# Sequence changes in a 65-residue minibinder against MioC

The target is the bacterial FMN-binding protein MioC, a small protein that binds the flavin cofactor FMN. The sequence used here may be one domain of it.

Target sequence: MAHIHIVIGSMLGAAEYVAEHVAALLEQADHRATEHNPARLDEVLDDPDAILLVVTSTHGAGDVPDNLQPFYQDLCAKKPDLSGRRYGVIALGDSNYDTFCAAGKALDQQLTACGASRIGTRLEIDVTRYEIPEDAAEIWIRDWIPLIG

The binder is a minibinder of 65 residues.

Starting binder sequence: MTLLQFIKKHDPENESADKFMRKQRKSGKLHELRIKSRTRSGKKADEIFLEKFLELYEEEKKENQ

Structure prediction before any mutation:
């Protein structure tokens, strides 16, 4: 059993839908999931043994969504030492834009820069290909769960 | 706002909100409700989902009393 803190950056609800669906799948696999929306860095990092899972869309010209901005900006400003911390990233984006999944990439890069280790690949969900983005996340999370191990 | 926060705002004196969420996650009920609530307008889908979600919560609350 692991505890996963899911930090949510939303656009029109899709990231929230994905986050809740993967939270349910994590708990069906006998893990504990806590969603953060809006996420606060100090609350998310309170348990040093918890695994982080970023689920975020991209807003505007590649921006981190407003509800995740405080978490992201604190991560960049404080640069906590996350050595030994593990994380995953689920990014949602629109492949018609050069800023495809830019928010998820930014969170991924900053967590690594703070010393955290990514579990598995960063998932990039193209909303032009998935009417139900949860379907893509379900395939990915079932492969991701054994890697927590 | 998470679904758990939504319940706690709706029913702030209920101490079983976490248990309700864990039950619905394990049963897969939330995904079923999300699918059944879809419309062409994503905004209306959210309203339909939250209405059905609260109905489920109130029914479960009565069954556990």
């Amino acid at each position: 059993m692991a505890h996963i803190h899911i930090v949510i950056g939303s656009m029109l609800g899709a990231a929230e839908y994905v986050a809740e669906h993967v939270a349910a799948l994590l708990e069906q696999a006998d893990h504990r999931a806590t969603e953060h929306n809006p996420a606060r860095l100090d609350e998310v990092l309170d348990d040093p043994d918890a695994i982080l899972l970023v689920v975020t869309s991209t807003h505007g010209a590649g921006d981190v969504p407003d509800n995740l901005q405080p978490f992201y900006q604190d991560l960049c400003a404080k640069k906590p030492d996350l050595s030994g911390r593990r994380y995953g990233v689920i990014a949602l984006g629109d492949s018609n834009y050069d800023t495809f999944c830019a928010a998820g990439k930014a969170l991924d890069q900053q967590l690594t820069a703070c010393g955290a280790s990514r579990i598995g690949t960063r998932l990039e969900i193209d909303v032009t290909r998935y009417e139900i983005p949860e379907d893509a996340a379900e395939i990915w999370i079932r492969d991701w769960i054994p890697l927590i191990g | 706002m998470t679904l758990l926060q939504f319940i706690k705002k709706h029913d702030p004196e209920n101490e079983s909100a976490d248990k309700f969420m864990r039950k619905q996650r394990k049963s897969g009920k939330l995904h079923e409700l999300r699918i059944k609530s879809r419309t062409r307008s994503g905004k209306k889908a959210d309203e339909i989902f939250l209405e059905k979600f609260l109905e489920l919560y109130e029914e479960e609350k009565k069954e556990n009393q």

The site on the target combines one face of a helix, from Glu16 to Gln28, with the neighboring strand residues Arg32 to His36 and a stretch near the end of the chain, Glu131 to Asp135. It is rich in acidic side chains, among them Glu20, Glu27, Asp30, Glu35 and Glu134. The starting binder meets it with its first residues, which run beside target Asn37, and with its helices, which carry several basic side chains.

Both the structures and the outcomes below are computed: the effect of each sequence change is inferred from how a structure prediction model judges the interface, and nothing is measured. Each step mutates the best design so far.

## Step 1. Arginine 38 to methionine

Arg38 lies in a binder loop and forms a salt bridge with target Glu134. The mutation replaces it with an uncharged, flexible side chain of similar length.

Arginine 38 to methionine is predicted to be strongly unfavorable for binding. The model no longer places the binder with confidence, so no new contacts can be described. Methionine cannot form a salt bridge, and the unpaired Glu134 is a likely reason. The starting design remains the best design so far.

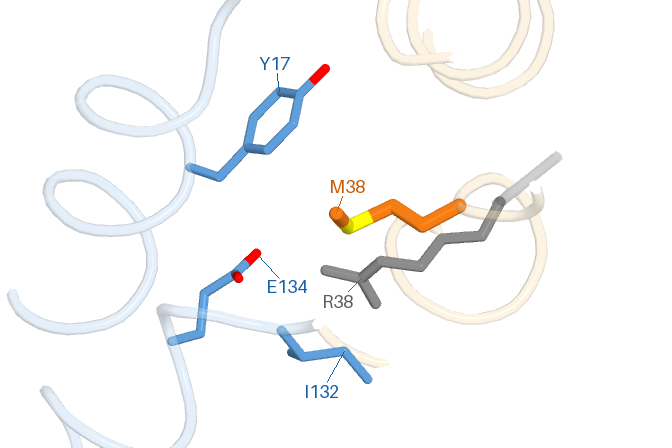
Arginine 38 to methionine, with the new side chain in orange, the old in gray and target Tyr17, Ile132 and Glu134 in blue; the variant is laid onto the earlier pose. Here and below, any dashes link polar atoms that lie close in one sampled model; the text follows the consensus of the predictions, so the two can differ.

## Step 2. Arginine 22 to tyrosine, arginine 25 to phenylalanine, lysine 26 to methionine

All three positions are in helix 2. Arg22 only grazes target Glu27 and Arg32. Arg25 is central: it forms salt bridges with Glu20, Glu27 and Glu35, lies against Ala23 and Ala24, and reaches the backbone of Ala33, while its own backbone hydrogen-bonds to Gln28. Lys26 pairs with Asp30 and hydrogen-bonds to the backbone of Glu27.

When the three mutations are modeled together, the complex with the target is greatly destabilized. The predicted placement becomes unreliable. Removing three positive charges beside an acidic surface probably contributes, though the shares cannot be separated. None is carried forward.

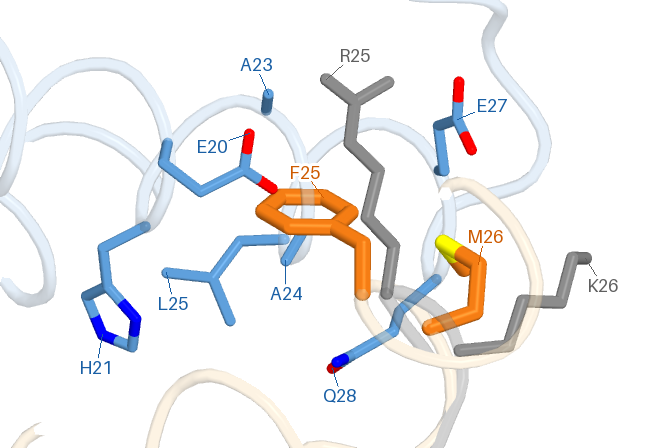
Arginine 25 to phenylalanine and lysine 26 to methionine, laid onto the earlier pose, near target Glu20, His21, Ala23, Ala24, Leu25, Glu27 and Gln28.

## Step 3. Methionine 1 to serine, lysine 26 to tyrosine, aspartate 46 to phenylalanine

Met1 pairs with target Asn37, backbone to backbone. Lys26 makes the Asp30 and Glu27 contacts described above. Asp46, in helix 4, hydrogen-bonds to target Tyr17 and lies against it.

Carrying these mutations, the binder is predicted to be much impaired in binding in relation to the best design so far. No dependable interface is returned. Tyrosine cannot replace the charge of Lys26 opposite Asp30, which may be part of the cause. The best design is unchanged.

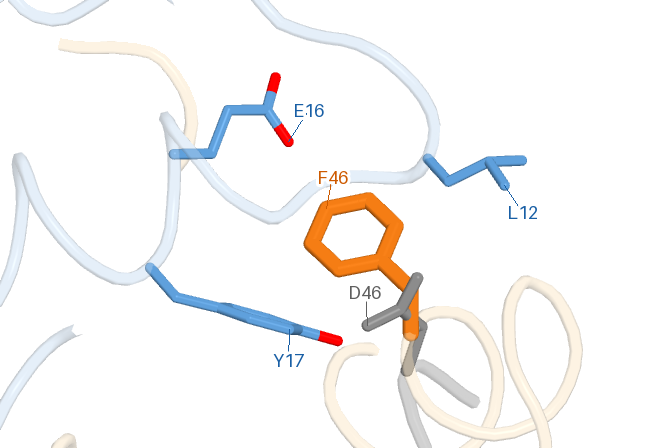
Aspartate 46 to phenylalanine, near target Leu12, Glu16 and Tyr17.

## Step 4. Arginine 25 to valine

This mutation tests the central arginine alone, exchanging its long, charged side chain for a short, nonpolar one. At stake are the salt bridges to target Glu20, Glu27 and Glu35.

For binding to the target, arginine 25 to valine is predicted to be highly detrimental. The model loses its confident arrangement of the two proteins. Valine can neither reach as far nor pair with the three glutamates, a likely explanation. Arg25 is kept.

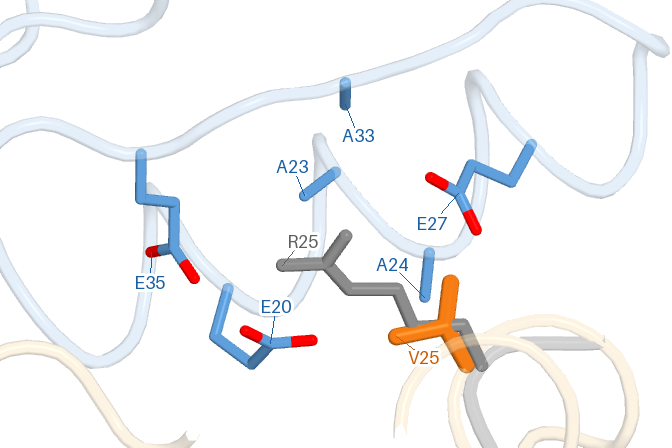
Arginine 25 to valine, laid onto the earlier pose, near target Glu20, Ala23, Ala24, Glu27, Ala33 and Glu35.

## Step 5. Arginine 25 to lysine, arginine 34 to glutamate, aspartate 46 to glutamate

Lysine keeps the positive charge at position 25, and glutamate keeps the negative charge at 46. At position 34, in helix 3, the charge is reversed; Arg34 lies against target Tyr17.

In this binder, the combination is expected to reduce binding sharply. The binder's position on the target becomes uncertain. The reversed charge at 34, in an acidic neighborhood, is one plausible cause, but the other two mutations may matter as well. All three are dropped.

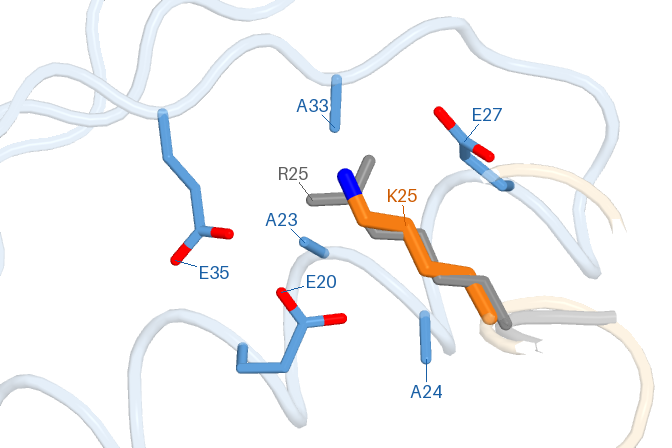
Arginine 25 to lysine, laid onto the earlier pose, near target Glu20, Ala23, Ala24, Glu27, Ala33 and Glu35.

## Step 6. Histidine 31 to aspartate

His31, in helix 3, lies against target His21. The mutation puts a smaller, negatively charged side chain in its place.

Following histidine 31 to aspartate, this binder is predicted to bind the target far more weakly. No trustworthy contacts remain to compare. A negative charge probably sits poorly in a region that includes target Glu134. Histidine stays at position 31.

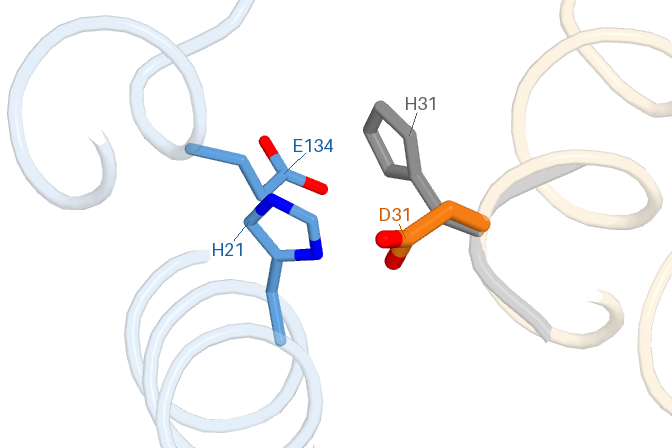
Histidine 31 to aspartate, laid onto the earlier pose, near target His21 and Glu134.

## Step 7. Arginine 25 to valine, lysine 26 to glutamate, aspartate 46 to alanine

Arg25 holds the three target glutamates, Lys26 pairs with Asp30, and Asp46 hydrogen-bonds to Tyr17. Here valine returns at position 25, now with a charge reversal beside it and the loss of a polar group in helix 4.

The three mutations together are predicted to be strongly unfavorable for binding. The modeled interface falls apart. Valine 25 alone gave a similarly large loss, so what the other two add cannot be read from this result. The best design so far stands.

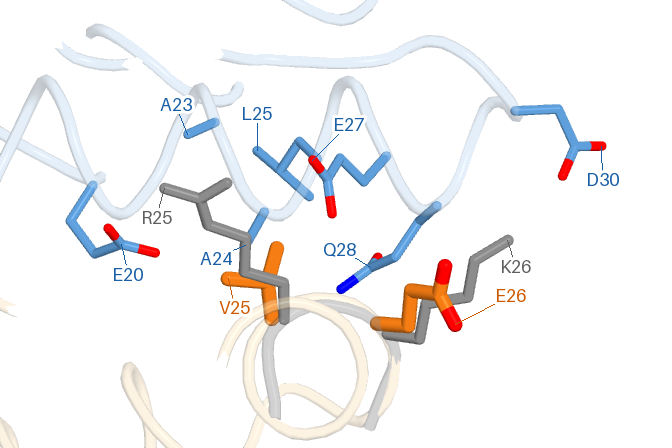
Arginine 25 to valine and lysine 26 to glutamate, laid onto the earlier pose, near target Glu20, Ala23, Ala24, Leu25, Glu27, Gln28 and Asp30.

## Step 8. Arginine 25 to valine, histidine 31 to aspartate, leucine 50 to proline

The first two mutations have each been modeled alone. Leu50, in helix 4, has no steady contact with the target.

When this set is modeled, the complex with the target is greatly destabilized. Once more the model finds no reliable placement. Proline commonly disrupts helices and could disturb the binder's own fold, but valine 25 and aspartate 31 each suffice for a large predicted loss. Nothing is carried forward.

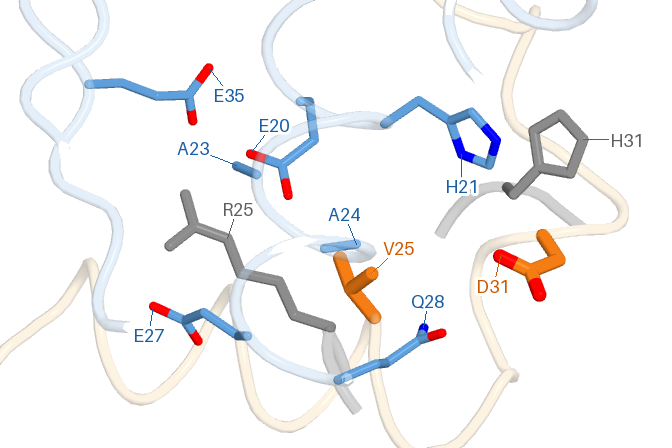
Arginine 25 to valine and histidine 31 to aspartate, laid onto the earlier pose, near target Glu20, His21, Ala23, Ala24, Glu27, Gln28 and Glu35.

## Step 9. Arginine 25 to threonine, arginine 34 to glutamate, isoleucine 35 to leucine

Threonine is polar but short and uncharged. Glutamate again reverses the charge beside target Tyr17. Ile35, in helix 3, lies against target Ile132, and leucine is a close nonpolar relative.

Carrying these mutations, the binder is predicted to be much impaired in binding in relation to the best design so far. No stable set of contacts emerges. Threonine's lack of charge opposite three glutamates is a likely contributor, while the effect of leucine 35 stays hidden. The best design is unchanged.

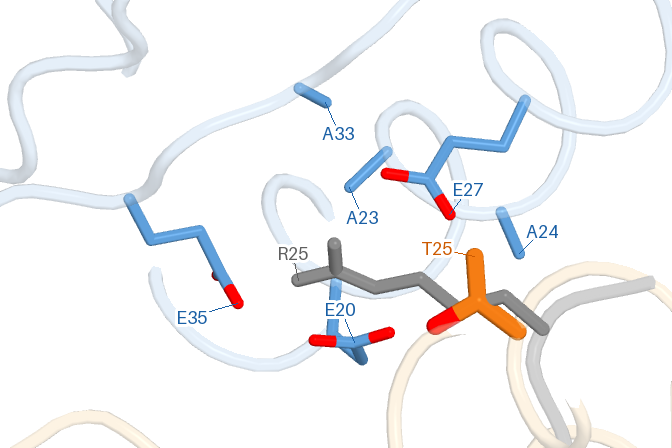
Arginine 25 to threonine, laid onto the earlier pose, near target Glu20, Ala23, Ala24, Glu27, Ala33 and Glu35.

## Step 10. Arginine 34 to alanine

Arg34 is now mutated alone. Its long side chain, which lies against target Tyr17, is cut back to a single methyl group.

For binding to the target, arginine 34 to alanine is predicted to be highly detrimental. The binder can no longer be placed with certainty. The one contact with Tyr17 does not readily account for so large a loss. Arg34 is retained.

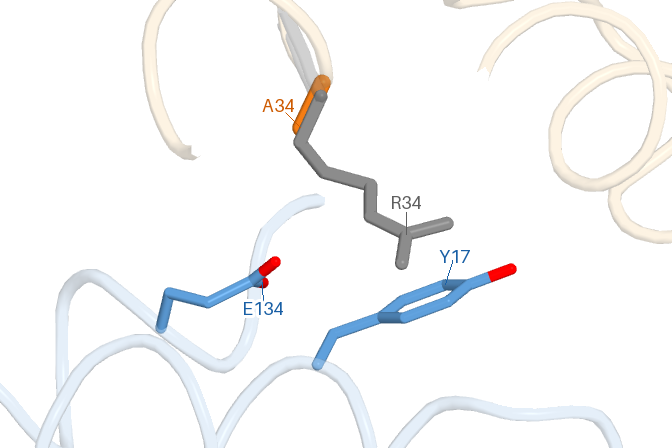
Arginine 34 to alanine, laid onto the earlier pose, near target Tyr17 and Glu134.

## Step 11. Methionine 1 to aspartate, leucine 3 to phenylalanine, arginine 25 to isoleucine

Met1 pairs with the backbone of target Asn37, Leu3 in helix 1 lies against Glu20, and Arg25 makes its salt bridges. The set adds a charge, enlarges a nonpolar side chain and removes the central arginine.

In this binder, the combination is expected to reduce binding sharply. The predicted interface is lost. Isoleucine, like valine, cannot pair with the glutamates, which probably weighs heavily; the other two mutations cannot be judged separately. All are dropped.

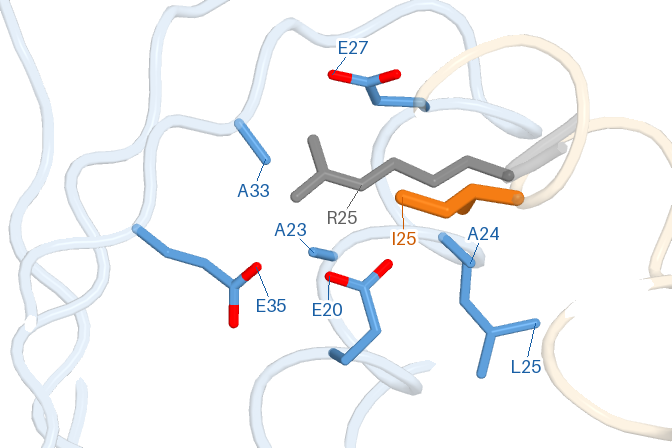
Arginine 25 to isoleucine, laid onto the earlier pose, near target Glu20, Ala23, Ala24, Leu25, Glu27, Ala33 and Glu35.

## Step 12. Arginine 34 to serine

Position 34 is mutated alone again, this time to a small, polar residue. As before, Arg34 lies against target Tyr17.

Following arginine 34 to serine, this binder is predicted to bind the target more strongly. Ser34 still touches Tyr17, and binder Phe49 now does too, while Asp46 no longer lies against it. The added aromatic contact may help, though the contacts do not explain why serine differs so much from alanine. Ser34 is carried forward, and this is the new best design so far.

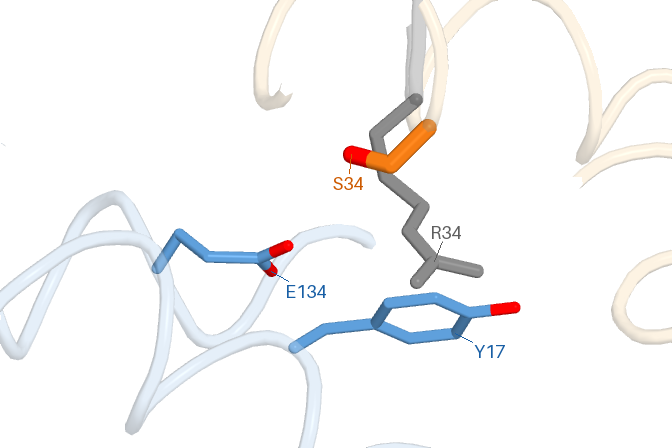
Arginine 34 to serine, near target Tyr17 and Glu134.

## Step 13. Histidine 31 to phenylalanine

In the Ser34 design, His31 lies against both His21 and Glu134 of the target. Phenylalanine keeps an aromatic ring but gives up the polar nitrogens.

Histidine 31 to phenylalanine is predicted to be strongly unfavorable for binding in this design. The model gives no dependable arrangement, and the earlier contacts do not show why the loss is so large. His31 is kept.

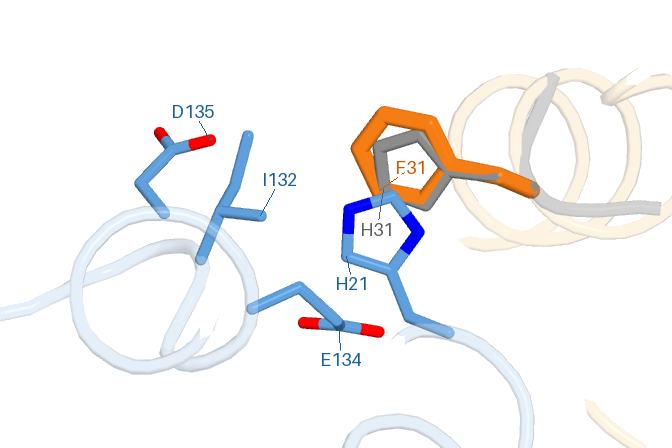
Histidine 31 to phenylalanine, near target His21, Ile132, Glu134 and Asp135.

## Step 14. Glutamine 5 to glutamate, lysine 26 to glutamate, histidine 31 to aspartate

Gln5, in helix 1, comes only lightly near target Asn37. Lys26 pairs with Asp30, and His31 lies against His21 and Glu134. All three mutations introduce negative charge.

When they are modeled together, the complex with the target is greatly destabilized. The binder's placement is again unresolved. More negative charge facing an acidic site is a likely cause, although the separate shares are unknown. The Ser34 design remains the best.

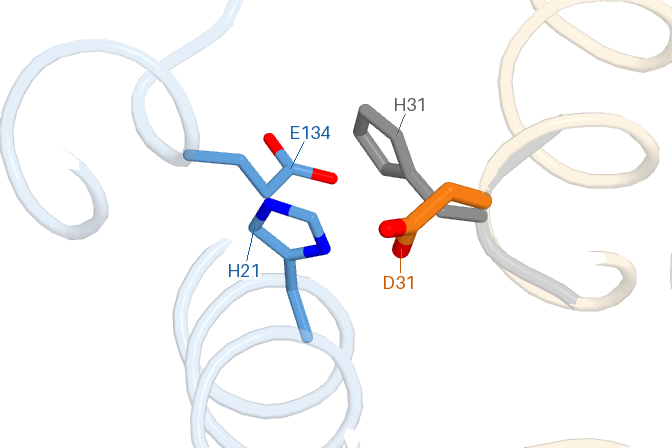
Histidine 31 to aspartate, laid onto the earlier pose, near target His21 and Glu134.

## Step 15. Arginine 22 to histidine

Arg22, in helix 2, makes only slight contact with target Glu27. Histidine is shorter and carries at most a partial positive charge at neutral pH.

Carrying histidine 22, the binder is predicted to be much impaired in binding in relation to the best design so far. No reliable interface is left to inspect. Weaker attraction to Glu27 may contribute, but so slight a contact hardly explains the size of the effect. Arg22 stays.

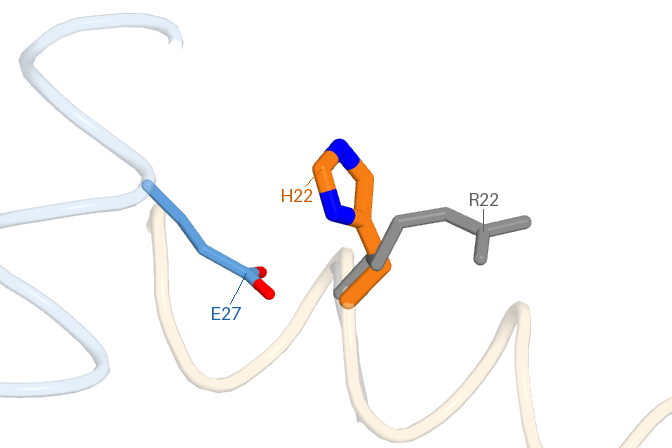
Arginine 22 to histidine, laid onto the earlier pose, near target Glu27.

## Step 16. Aspartate 46 to arginine

In the Ser34 design, Asp46 hydrogen-bonds to target Tyr17 and lies against Leu12. Arginine reverses its charge and lengthens it considerably.

For binding to the target, aspartate 46 to arginine is predicted to be detrimental, though less severely than the failures before it. The interface survives: Arg46 lies against Glu16 and Tyr17 and forms a salt bridge with Glu20. Arg25, however, no longer lies against Glu20, so the two arginines may compete for it. The mutation is not kept.

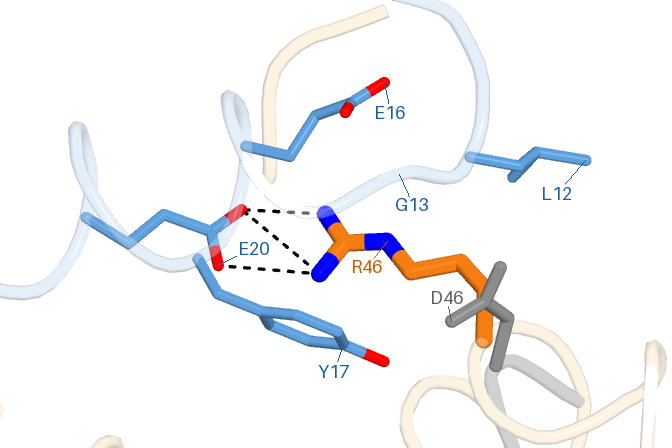
Aspartate 46 to arginine, near target Leu12, Gly13, Glu16, Tyr17 and Glu20.

## Step 17. Histidine 31 to phenylalanine, serine 34 to arginine, aspartate 46 to arginine

Two of these mutations have been modeled alone in the Ser34 design, and the third restores the starting residue at position 34. His31 lies against His21 and Glu134, Ser34 against Tyr17, and Asp46 contacts Leu12 and Tyr17.

In this binder, the combination is predicted to boost binding. Phe31 touches His21, Ile132 and Glu134. Arg34 lies against Tyr17 and forms a salt bridge with Glu134, while Arg38 shifts its own salt bridge to Glu131 and rests on Ile132. Arg46 now touches only Leu12. The added charge pairing probably helps, but no single mutation can take the credit. All three are carried forward in the new best design so far.

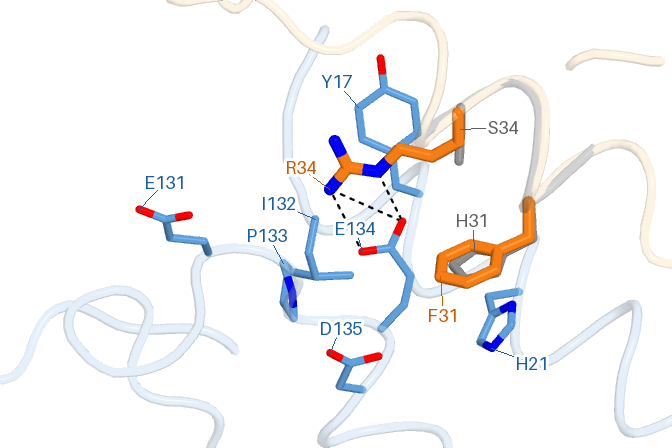
Histidine 31 to phenylalanine and serine 34 to arginine, near target Tyr17, His21, Glu131, Ile132, Pro133, Glu134 and Asp135.

## Step 18. Arginine 25 to valine, phenylalanine 31 to aspartate, arginine 46 to glutamine

Arg25 still holds Glu20, Glu27 and Glu35. Phe31 lies against His21, Ile132 and Glu134, and Arg46 against Leu12. The set removes two positive charges and adds a negative one.

Following these mutations, this binder is predicted to bind the target far more weakly. The confident interface disappears. Loss of the Arg25 salt bridges is a likely contributor, and glutamine 46 cannot be judged on its own. The best design so far is unchanged.

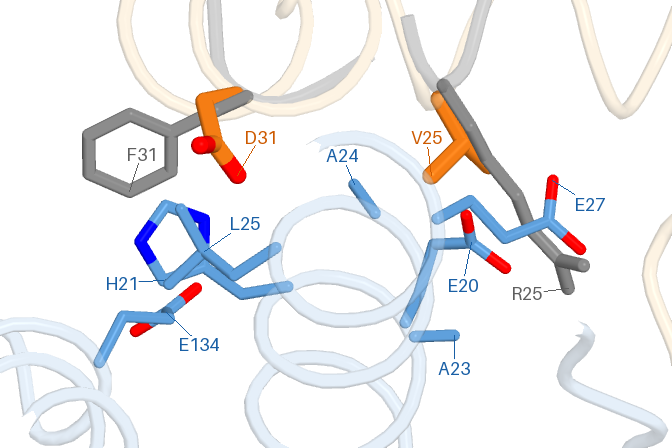
Arginine 25 to valine and phenylalanine 31 to aspartate, laid onto the earlier pose, near target Glu20, His21, Ala23, Ala24, Leu25, Glu27 and Glu134.

## Step 19. Arginine 22 to tyrosine

Arg22 sits at the margin of the interface, with slight contact to target Glu27 and Arg32. Tyrosine is uncharged, bulky and aromatic.

Arginine 22 to tyrosine is predicted to be strongly unfavorable for binding. The model cannot settle the binder on the site. The loss of positive charge near Glu27 may play a part, but the contacts alone do not explain the scale. Arg22 is retained.

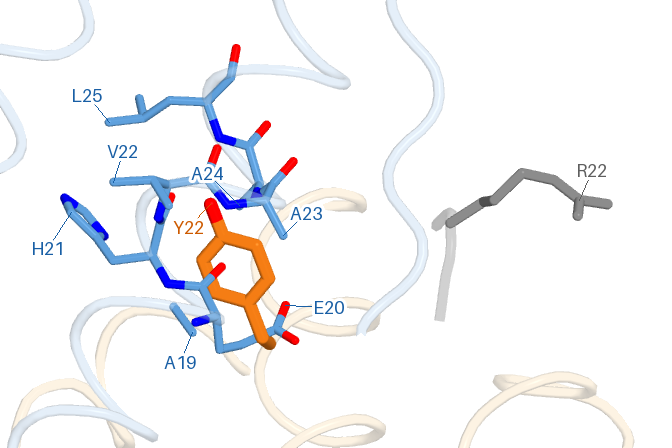
Arginine 22 to tyrosine, laid onto the earlier pose, near target Ala19, Glu20, His21, Val22, Ala23, Ala24 and Leu25.

## The overall best design

The best design overall is the one from step 17. It differs from the starting binder by histidine 31 to phenylalanine and aspartate 46 to arginine, with arginine again at position 34. Its predicted binding is far better than that of the start.

Final binder sequence: MTLLQFIKKHDPENESADKFMRKQRKSGKLFELRIKSRTRSGKKAREIFLEKFLELYEEEKKENQ

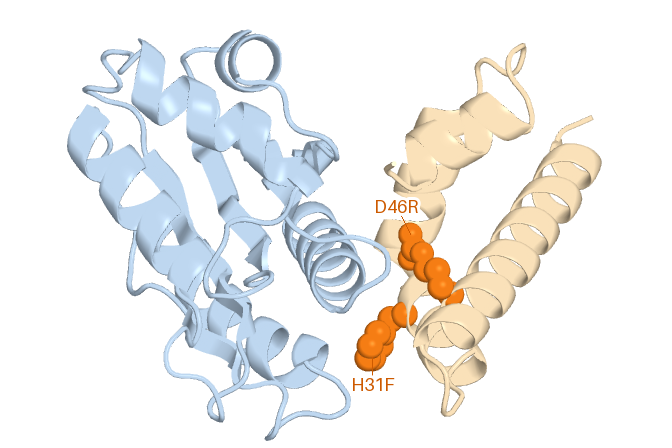
The whole final complex, with the target in pale blue, the binder in pale orange and the side chains that differ from the start as orange spheres.

## What this target wants from a binder

The predictions favor positive charge placed against the target's acidic residues. Position 25 is the clearest case: arginine spans Glu20, Glu27 and Glu35, and valine alone is enough for a large predicted loss. Lysine, threonine, isoleucine and phenylalanine also fail there, but only alongside other mutations. Arg38 looks similarly important, pairing with Glu134 or Glu131, though methionine is the only replacement tried. Lys26 suits Asp30, but its replacements were never tested alone.

Position 34 depends on its surroundings. Serine improves on arginine in the starting design, alanine does not, and arginine does well again beside Phe31 and Arg46. Phe31 and Arg46 each fail alone with Ser34 yet succeed together with Arg34, so the three are best treated as a set. Position 22 favors arginine over histidine or tyrosine for reasons the contacts leave open.

The main thing to avoid is new negative charge facing this acidic site. Aspartate at position 31 is costly even alone, and glutamate at 26 or 34 appears only in failing combinations. Short or nonpolar replacements for Arg25 are also best avoided. Small nonpolar contacts, such as Leu3 and Leu30 on Glu20 and Ile35 on Ile132, complete the predicted interface, but their individual importance remains untested.